# Minibinder substitutions against ribosomal protein L7Ae/L30e/S12e/gadd45

The binder covered a mostly helical surface of ribosomal protein L7Ae/L30e/S12e/gadd45 from Eubacteriales, where valine, leucine and tyrosine side chains lay among lysines and glutamates.

Target sequence: MLDSLQMANNKVVGVKQTNKALAEDKVKTLYLAEDAEMYLVEKLKNTASNKGVEIVFVDSMKKLGKACGIDVSAAAVAILK

Starting minibinder, 84 residues: SAEAEIDDKILTAIFAVQYLIEKEGPNSEELKEAAKKIFKKVAKAIGASSTTTITIIVEAAKEYGGLTEEQLKILKELAEEALQ

Computed backbone of the complex, before any changes:
Amino acid sequence: MLDSLQMANNKVVGVKQTNKALAEDKVKTLYLAEDAEMYLVEKLKNTASNKGVEIVFVDSMKKLGKACGIDVSAAAVAILK
Amino acid sequence: SAEAEIDDKILTAIFAVQYLIEKEGPNSEELKEAAKKIFKKVAKAIGASSTTTITIIVEAAKEYGGLTEEQLKILKELAEEALQ
């Protein structure tokens, strides 16, 4: 599952870009880190659920960042349609 | 980048305050206490003056576009109360 994320060319990384992509109905799959801020997780999860977007939870921001091939943690990543 | 992480922290704070406005109501003492803690944490991350920090938060909230006019007014008032 995380291997698909590293190979994806059509992803956005970060809360701001992910939220914008969700609002624009461009998101196929939302990846959320379980240790991210509760308000962030709830907001993005609810938005994605209401839009019928697939949600994948990842144990930590560190693991999610690593899966994207970056050296920094990521709270949210979106694969675009 | 460090700038992207700060932007994410600011947007996360806006999400939190919006959630609290909706759950606790705009005049709740729980909202005021929580917002103070949230915005002080953001200010520490930015490292700017209180006036600059408030401006940054309000401009980010406008860019987000998901707040009603009333929620934006309440958020601005909460940021001012927290940081002045």

All structures and changes in binding were computed, and none was checked by measurement.

At the start, the binder's first helix made most of the contacts, facing target Val15, Lys16 and Asn19 on one side and target Glu37, Tyr39, Lys43 and Leu40 on the other. Each mutant was built on, and compared with, the baseline, meaning the best design up to that point. All substitutions were in the binder, and residues below are the binder's unless assigned to the target.

## The first helix beside target Val15 and Lys16

Leu11→Asp was predicted to improve binding. Like the leucine, the aspartate lay against target Val15 and Lys16, where its charge may have suited the lysine, although no salt bridge formed. Elsewhere, Glu5 reached target Val72 and Tyr19 hydrogen-bonded to target Glu42, while Glu63 lost its salt bridge to target Lys16, so the cause may not have been local. This mutant became the baseline.

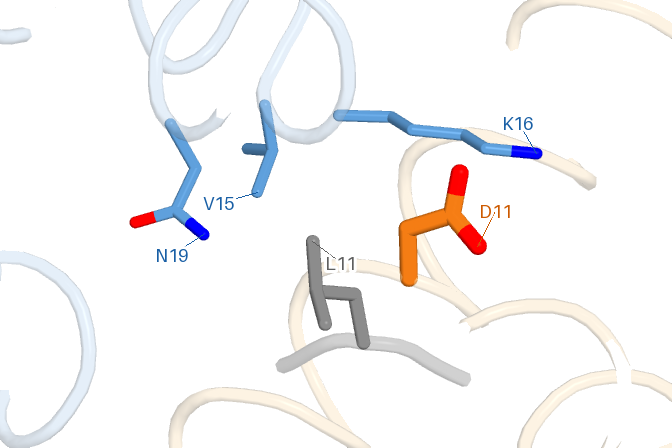
Leu11→Asp beside target Val15, Lys16 and Asn19, with the old side chain gray, the new one orange and target residues blue. Throughout, dashed lines are the polar contacts of just the one model drawn; only those that persist from model to model count as bonds in the text.

Carrying Glu5→Leu/Asp8→Asn, the modelled complex appeared far less stable than the baseline. Glu5 had touched target Val72, and Asp8 had sat against target Gly14 and Val15, hydrogen-bonding to the valine's backbone. The mutant lacked both acids and could not be placed reliably, leaving each substitution's share unknown.

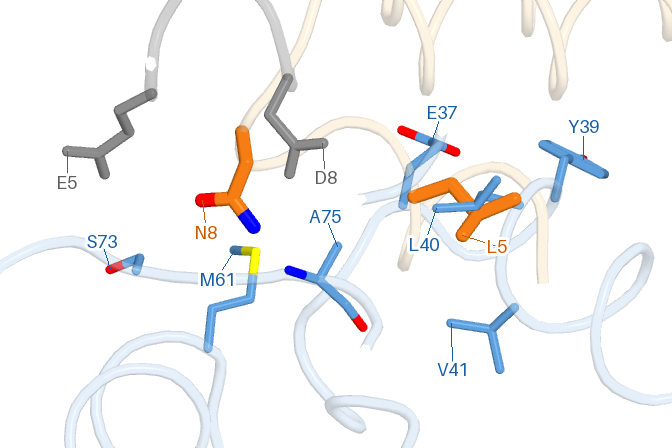
Glu5→Leu/Asp8→Asn overlaid on the earlier pose, with target residues including Glu37, Leu40, Ser73 and Ala75.

## Around target Tyr39 and Asn19

With Ala34→Glu/Tyr64→Glu, the binder was predicted to grip the target better. On the second helix, Glu34 kept the alanine's contact with target Tyr39 and added a hydrogen bond to it. On the third, Tyr64 had grazed target Asn19, and Glu64 only brushed that residue and target Lys16. Lys41 also gained a salt bridge to target Glu37. Either the new bonds or an acid near a lysine could have helped, and both substitutions were carried forward.

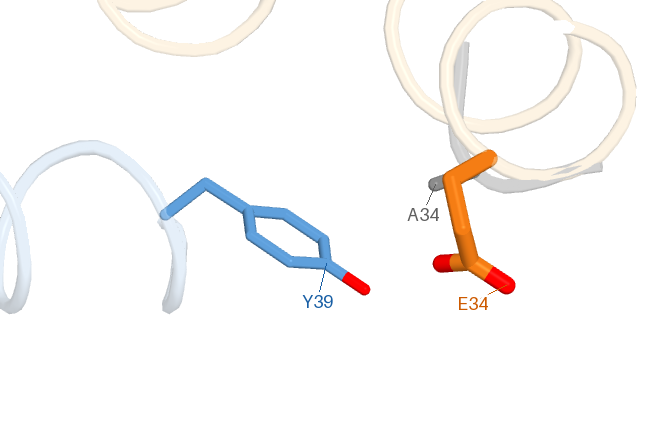
Ala34→Glu beside target Tyr39.

Given Ala16→Leu/Glu64→Phe, binding was expected to be greatly diminished. Ala16, on the first helix, had fitted against target Tyr39 and Leu40, while Glu64 lay at the polar rim. No dependable arrangement emerged for the mutant. Crowding by leucine was plausible, but could not be separated from the loss of the acid.

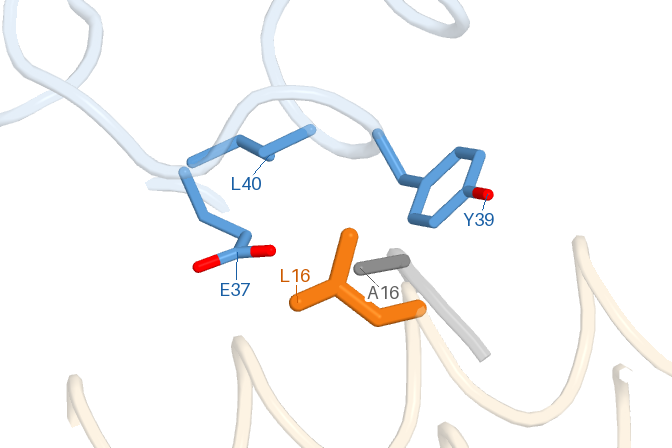
Ala16→Leu among target Glu37, Tyr39 and Leu40.

## Along the face of the first helix

Taking on Asp11→His/Ala16→Met brought a large predicted loss of binding. Asp11 had rested on target Val15, whereas His11 met target Lys16. Met16 kept the alanine's contacts with target Tyr39 and Leu40 and extended to target Glu37, while Asp8 lost its hydrogen bond to the backbone of target Ala75. The larger side chains may have unseated the helix.

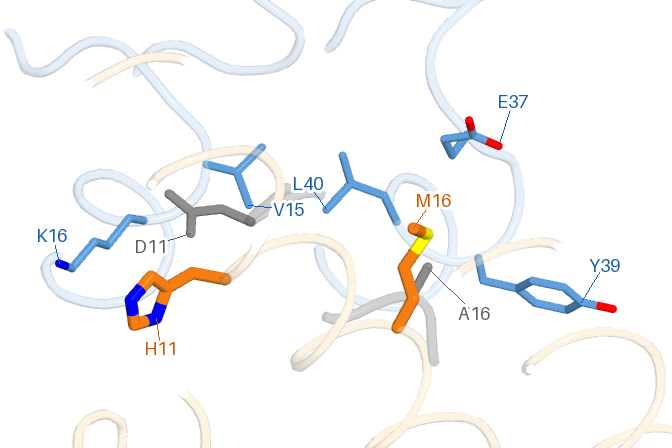
Asp11→His/Ala16→Met with target Val15, Lys16, Glu37, Tyr39 and Leu40.

The complex carrying Asp8→Ser was computed to be much less stable than the baseline. Asp8 had touched target Val15 and hydrogen-bonded to the target backbone at Val15 and Ala75. Serine held no lasting contact, and Glu5 left target Val72. A carboxylate readily accepts hydrogen bonds from backbone amides, and the shorter, neutral serine probably could not take its place.

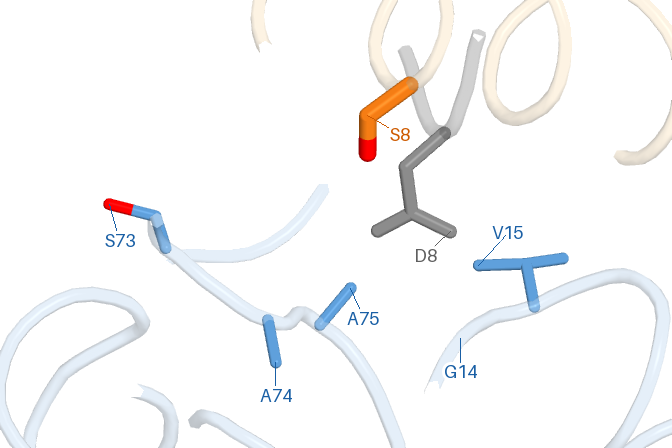
Asp8→Ser near target Gly14, Val15, Ser73, Ala74 and Ala75.

With Tyr19→Arg, the predicted grip was far worse. The tyrosine had lain across target Tyr39, Glu42 and Lys43, with hydrogen bonds to target Glu42 and Asn46. The mutant's position on the target was uncertain, but losing the ring and bringing a positive charge near target Lys43 were both likely costs.

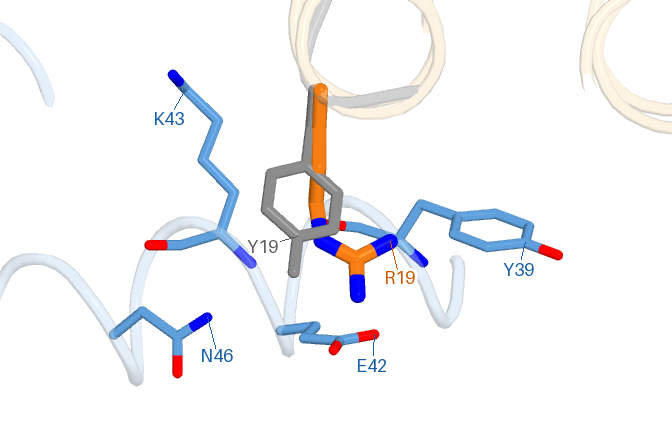
Tyr19→Arg overlaid on the earlier pose, beside target Tyr39, Glu42, Lys43 and Asn46.

Given Asp11→Leu/Gln18→Glu, improved binding was expected. Leu11 covered target Val15 and Lys16, where the aspartate had by then touched only the valine. Gln18 had scarcely reached target Lys43, but Glu18 lay along it and formed a salt bridge. The binder also shifted: Asp7 paired with target Lys16 and Thr12 met target Tyr39, while Asp8 gave up its hydrogen bonds to the target backbone.

The pair entered the baseline. Since aspartate had earlier outranked leucine at position 11, the preference there may have depended on the pose, or Glu18 may have outweighed a cost.

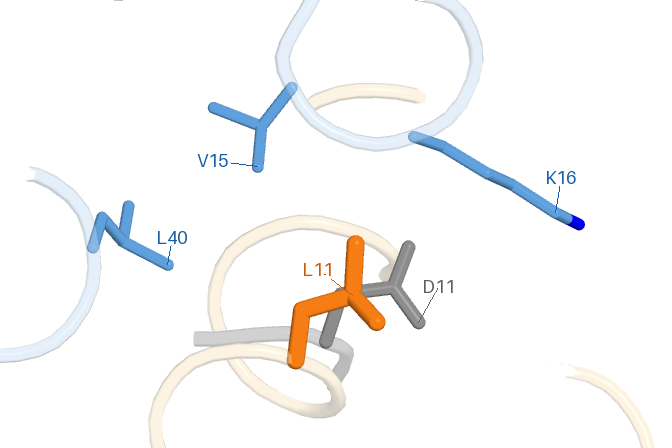
Asp11→Leu beside target Val15, Lys16 and Leu40, with the old binder overlaid on the new pose.

## Target Tyr39 and Lys43

Ile38→Leu was predicted to leave binding essentially unchanged. Both side chains reached from the second helix to target Tyr39, suggesting that either branched hydrocarbon could serve against the ring. The baseline kept isoleucine.

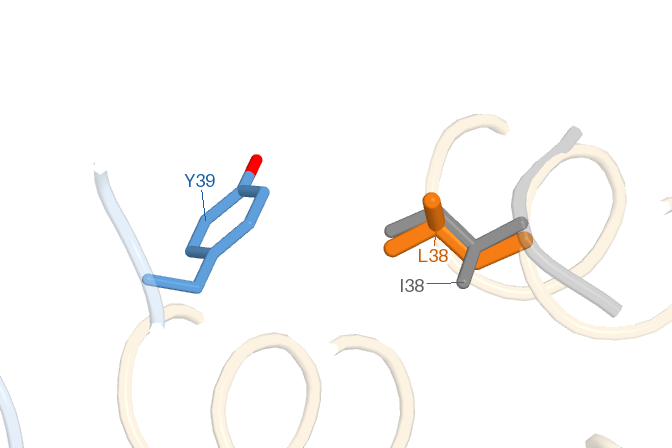
Ile38→Leu beside target Tyr39.

Carrying Glu18→Asn, the modelled complex appeared far less stable. Glu18 had been salt-bridged to target Lys43, and without it no well-defined binding mode was found. Asparagine is shorter and uncharged, so this single substitution suggested that the position needed the glutamate's reach, its charge or both.

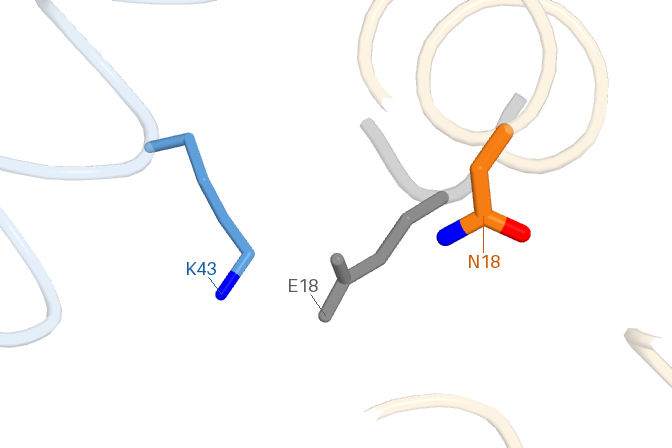
Glu18→Asn beside target Lys43.

## Between the two target helices

With Asp8→Phe/Glu18→Tyr, the binder was expected to hold the target much more weakly. Aromatic rings replaced the small acid against target Val15 and the acid paired with target Lys43. The mutant had no trustworthy placement, so excess bulk and the missing ion pair remained only possible explanations.

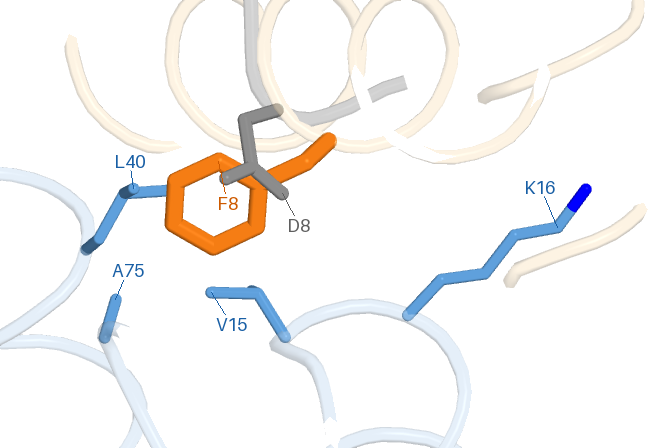
Asp8→Phe overlaid on the earlier pose, near target Val15, Lys16, Leu40 and Ala75.

Given Glu64→Lys, predicted binding was sharply diminished. Glu64 had hydrogen-bonded to target Asn19, and Lys64 did so through its backbone. Asp8 gained hydrogen bonds to the target backbone, but target Tyr39 lost its packing with Thr12 and Phe15 and its hydrogen bond to Glu34. A positive charge near the target's lysines may have tipped the binder away from that tyrosine.

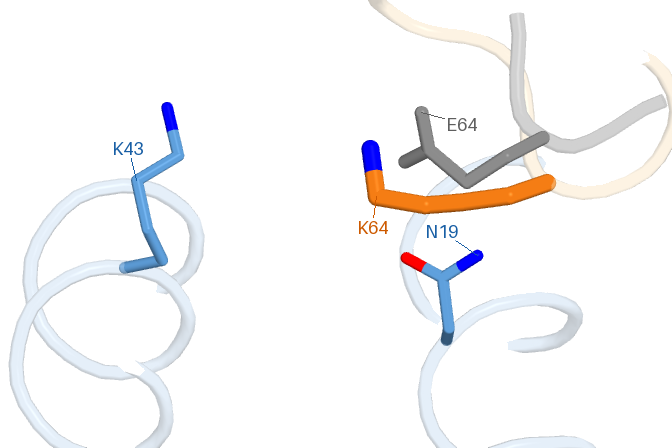
Glu64→Lys near target Asn19 and Lys43.

Adopting Leu11→Met/Phe15→Trp resulted in a computed loss of binding. Met11 retained the contact with target Val15 but not with target Lys16. Phe15 had sat on target Tyr39, Leu40 and Lys43; tryptophan left the tyrosine and added target Val15, Asn19 and Leu44. Glu18 also stopped packing against target Lys43. The larger ring's wider reach apparently did not repay what the pair gave up.

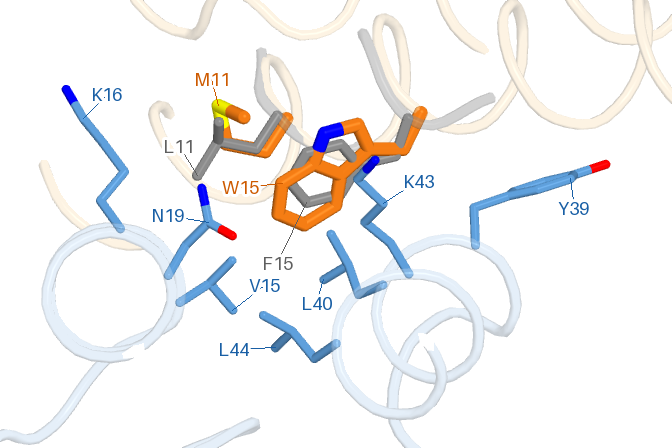
Leu11→Met/Phe15→Trp among target Val15, Lys16, Asn19, Tyr39, Leu40, Lys43 and Leu44.

The complex carrying Asp8→Met/Phe15→Gln was predicted to be far less stable than the baseline. Asp8 had touched target Val15, and Phe15 had covered the patch around target Leu40. No reliable structure was obtained. A polar amide would probably cover that patch poorly, although the methionine could also have contributed.

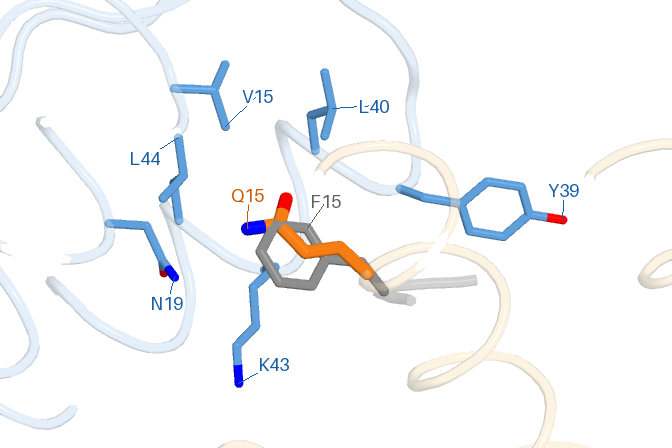
Phe15→Gln overlaid on the earlier pose, among target Val15, Asn19, Tyr39, Leu40, Lys43 and Leu44.

With Leu20→Tyr/Glu64→Tyr, the modelled grip was much worse. Tyr20 kept the leucine's contact with target Tyr39 and added a hydrogen bond. Position 64 traded its bond to target Asn19 for packing and a hydrogen bond with target Lys43, against which Glu18 no longer packed. Tyr64 may have competed for the lysine, though its effect was not isolated.

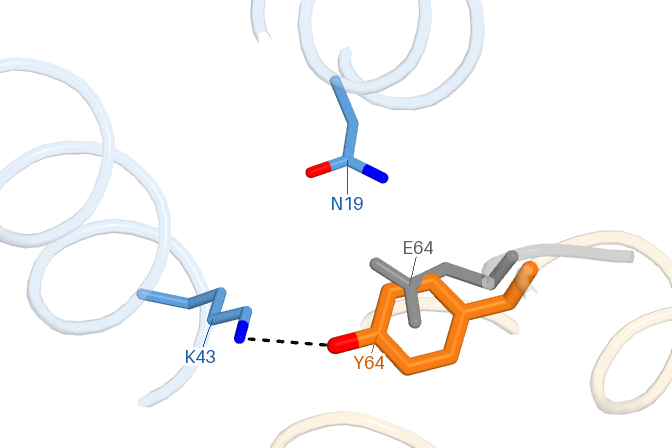
Glu64→Tyr near target Asn19 and Lys43.

## The target stretch from Glu37 to Lys43

Given Thr12→Asp, binding was expected to be diminished. Thr12 had rested on target Tyr39. The aspartate hydrogen-bonded to the target backbone at Tyr39 and Leu40, but came close to the like charge of target Glu37. Asp7 lost its salt bridge to target Lys16, while Lys9 and Glu63 gained bridges to target Glu37 and Lys16, respectively. Repulsion and rearrangement probably outweighed the new bonds.

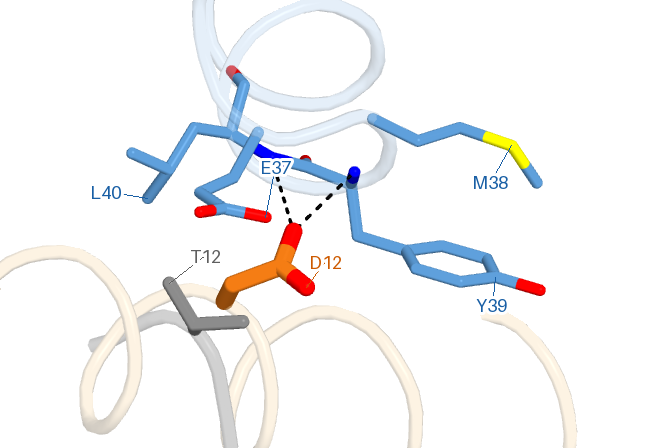
Thr12→Asp beside target Glu37, Met38, Tyr39 and Leu40.

Taking on Ala16→Trp/Leu20→Tyr led to a large predicted loss of binding. Both original residues had touched target Tyr39. Trp16 still did, but Tyr20 had no persistent partner, Asp7 lost its bridge to target Lys16, and Glu18 no longer packed against target Lys43. Two large rings may have prevented close seating.

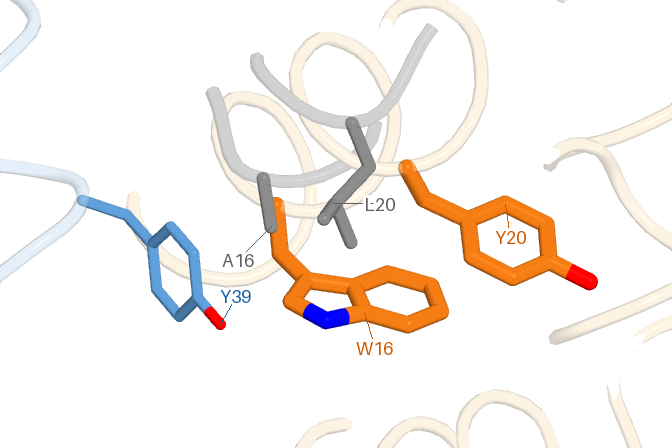
Ala16→Trp/Leu20→Tyr beside target Tyr39.

Carrying Glu18→Leu/Tyr19→Leu, the computed complex appeared much less stable than the baseline. The pair removed the acid bridged to target Lys43 and the ring lying on target Met38 and Tyr39. The mutant could not be positioned with confidence; presumably leucine replaced neither the charge nor the flat aromatic surface.

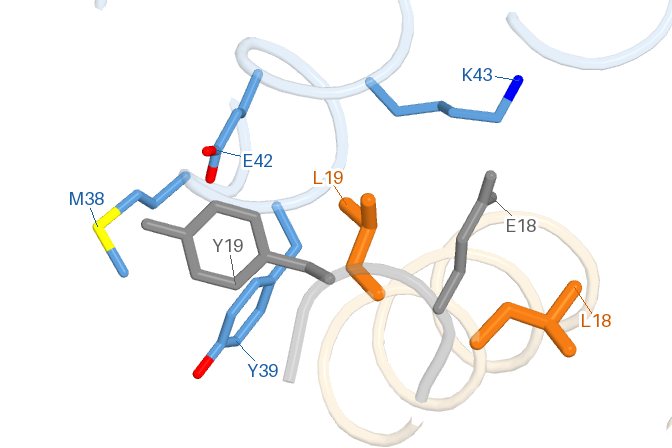
Glu18→Leu/Tyr19→Leu near target Met38, Tyr39, Glu42 and Lys43.

## The whole interface

The best design carried Gln18→Glu/Ala34→Glu/Tyr64→Glu, with position 11 back at leucine. It was predicted to bind far better than the start, and its interface was modelled with confidence.

Final sequence: SAEAEIDDKILTAIFAVEYLIEKEGPNSEELKEEAKKIFKKVAKAIGASSTTTITIIVEAAKEEGGLTEEQLKILKELAEEALQ

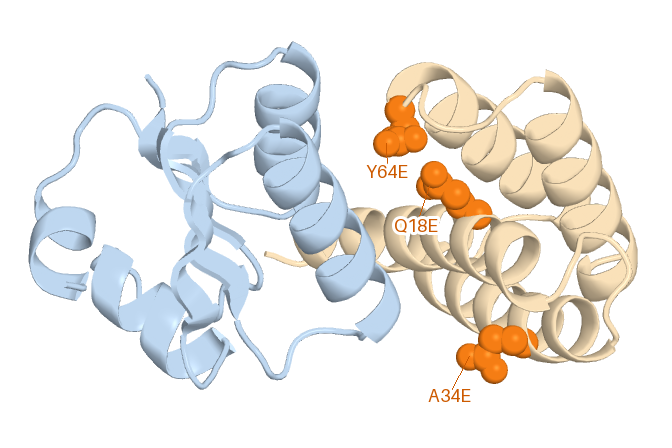
The final complex, with the target pale blue, the binder pale orange and side chains that differ from the start as orange spheres.

The predictions favored a first helix with a hydrophobic centre: Phe15 on target Tyr39, Leu40 and Lys43, and, in the final pose, Leu11 on target Val15 and Lys16. Target Tyr39 was best surrounded by neutral Thr12, small Ala16, aromatic Tyr19, Leu20, hydrogen-bonding Glu34, and isoleucine or leucine at position 38. Around this centre they favored acids, with Glu18 pairing with target Lys43, Asp7 with target Lys16, Asp8 resting on target Val15, and Glu64 bonding to target Asn19.

They disfavored replacing Asp8 or Glu18, positive charge at binder positions 19 and 64, and an acid at position 12 beside target Glu37. Mutants that enlarged Ala16 or replaced Phe15 or Leu20 also ranked lower, although each carried a second substitution.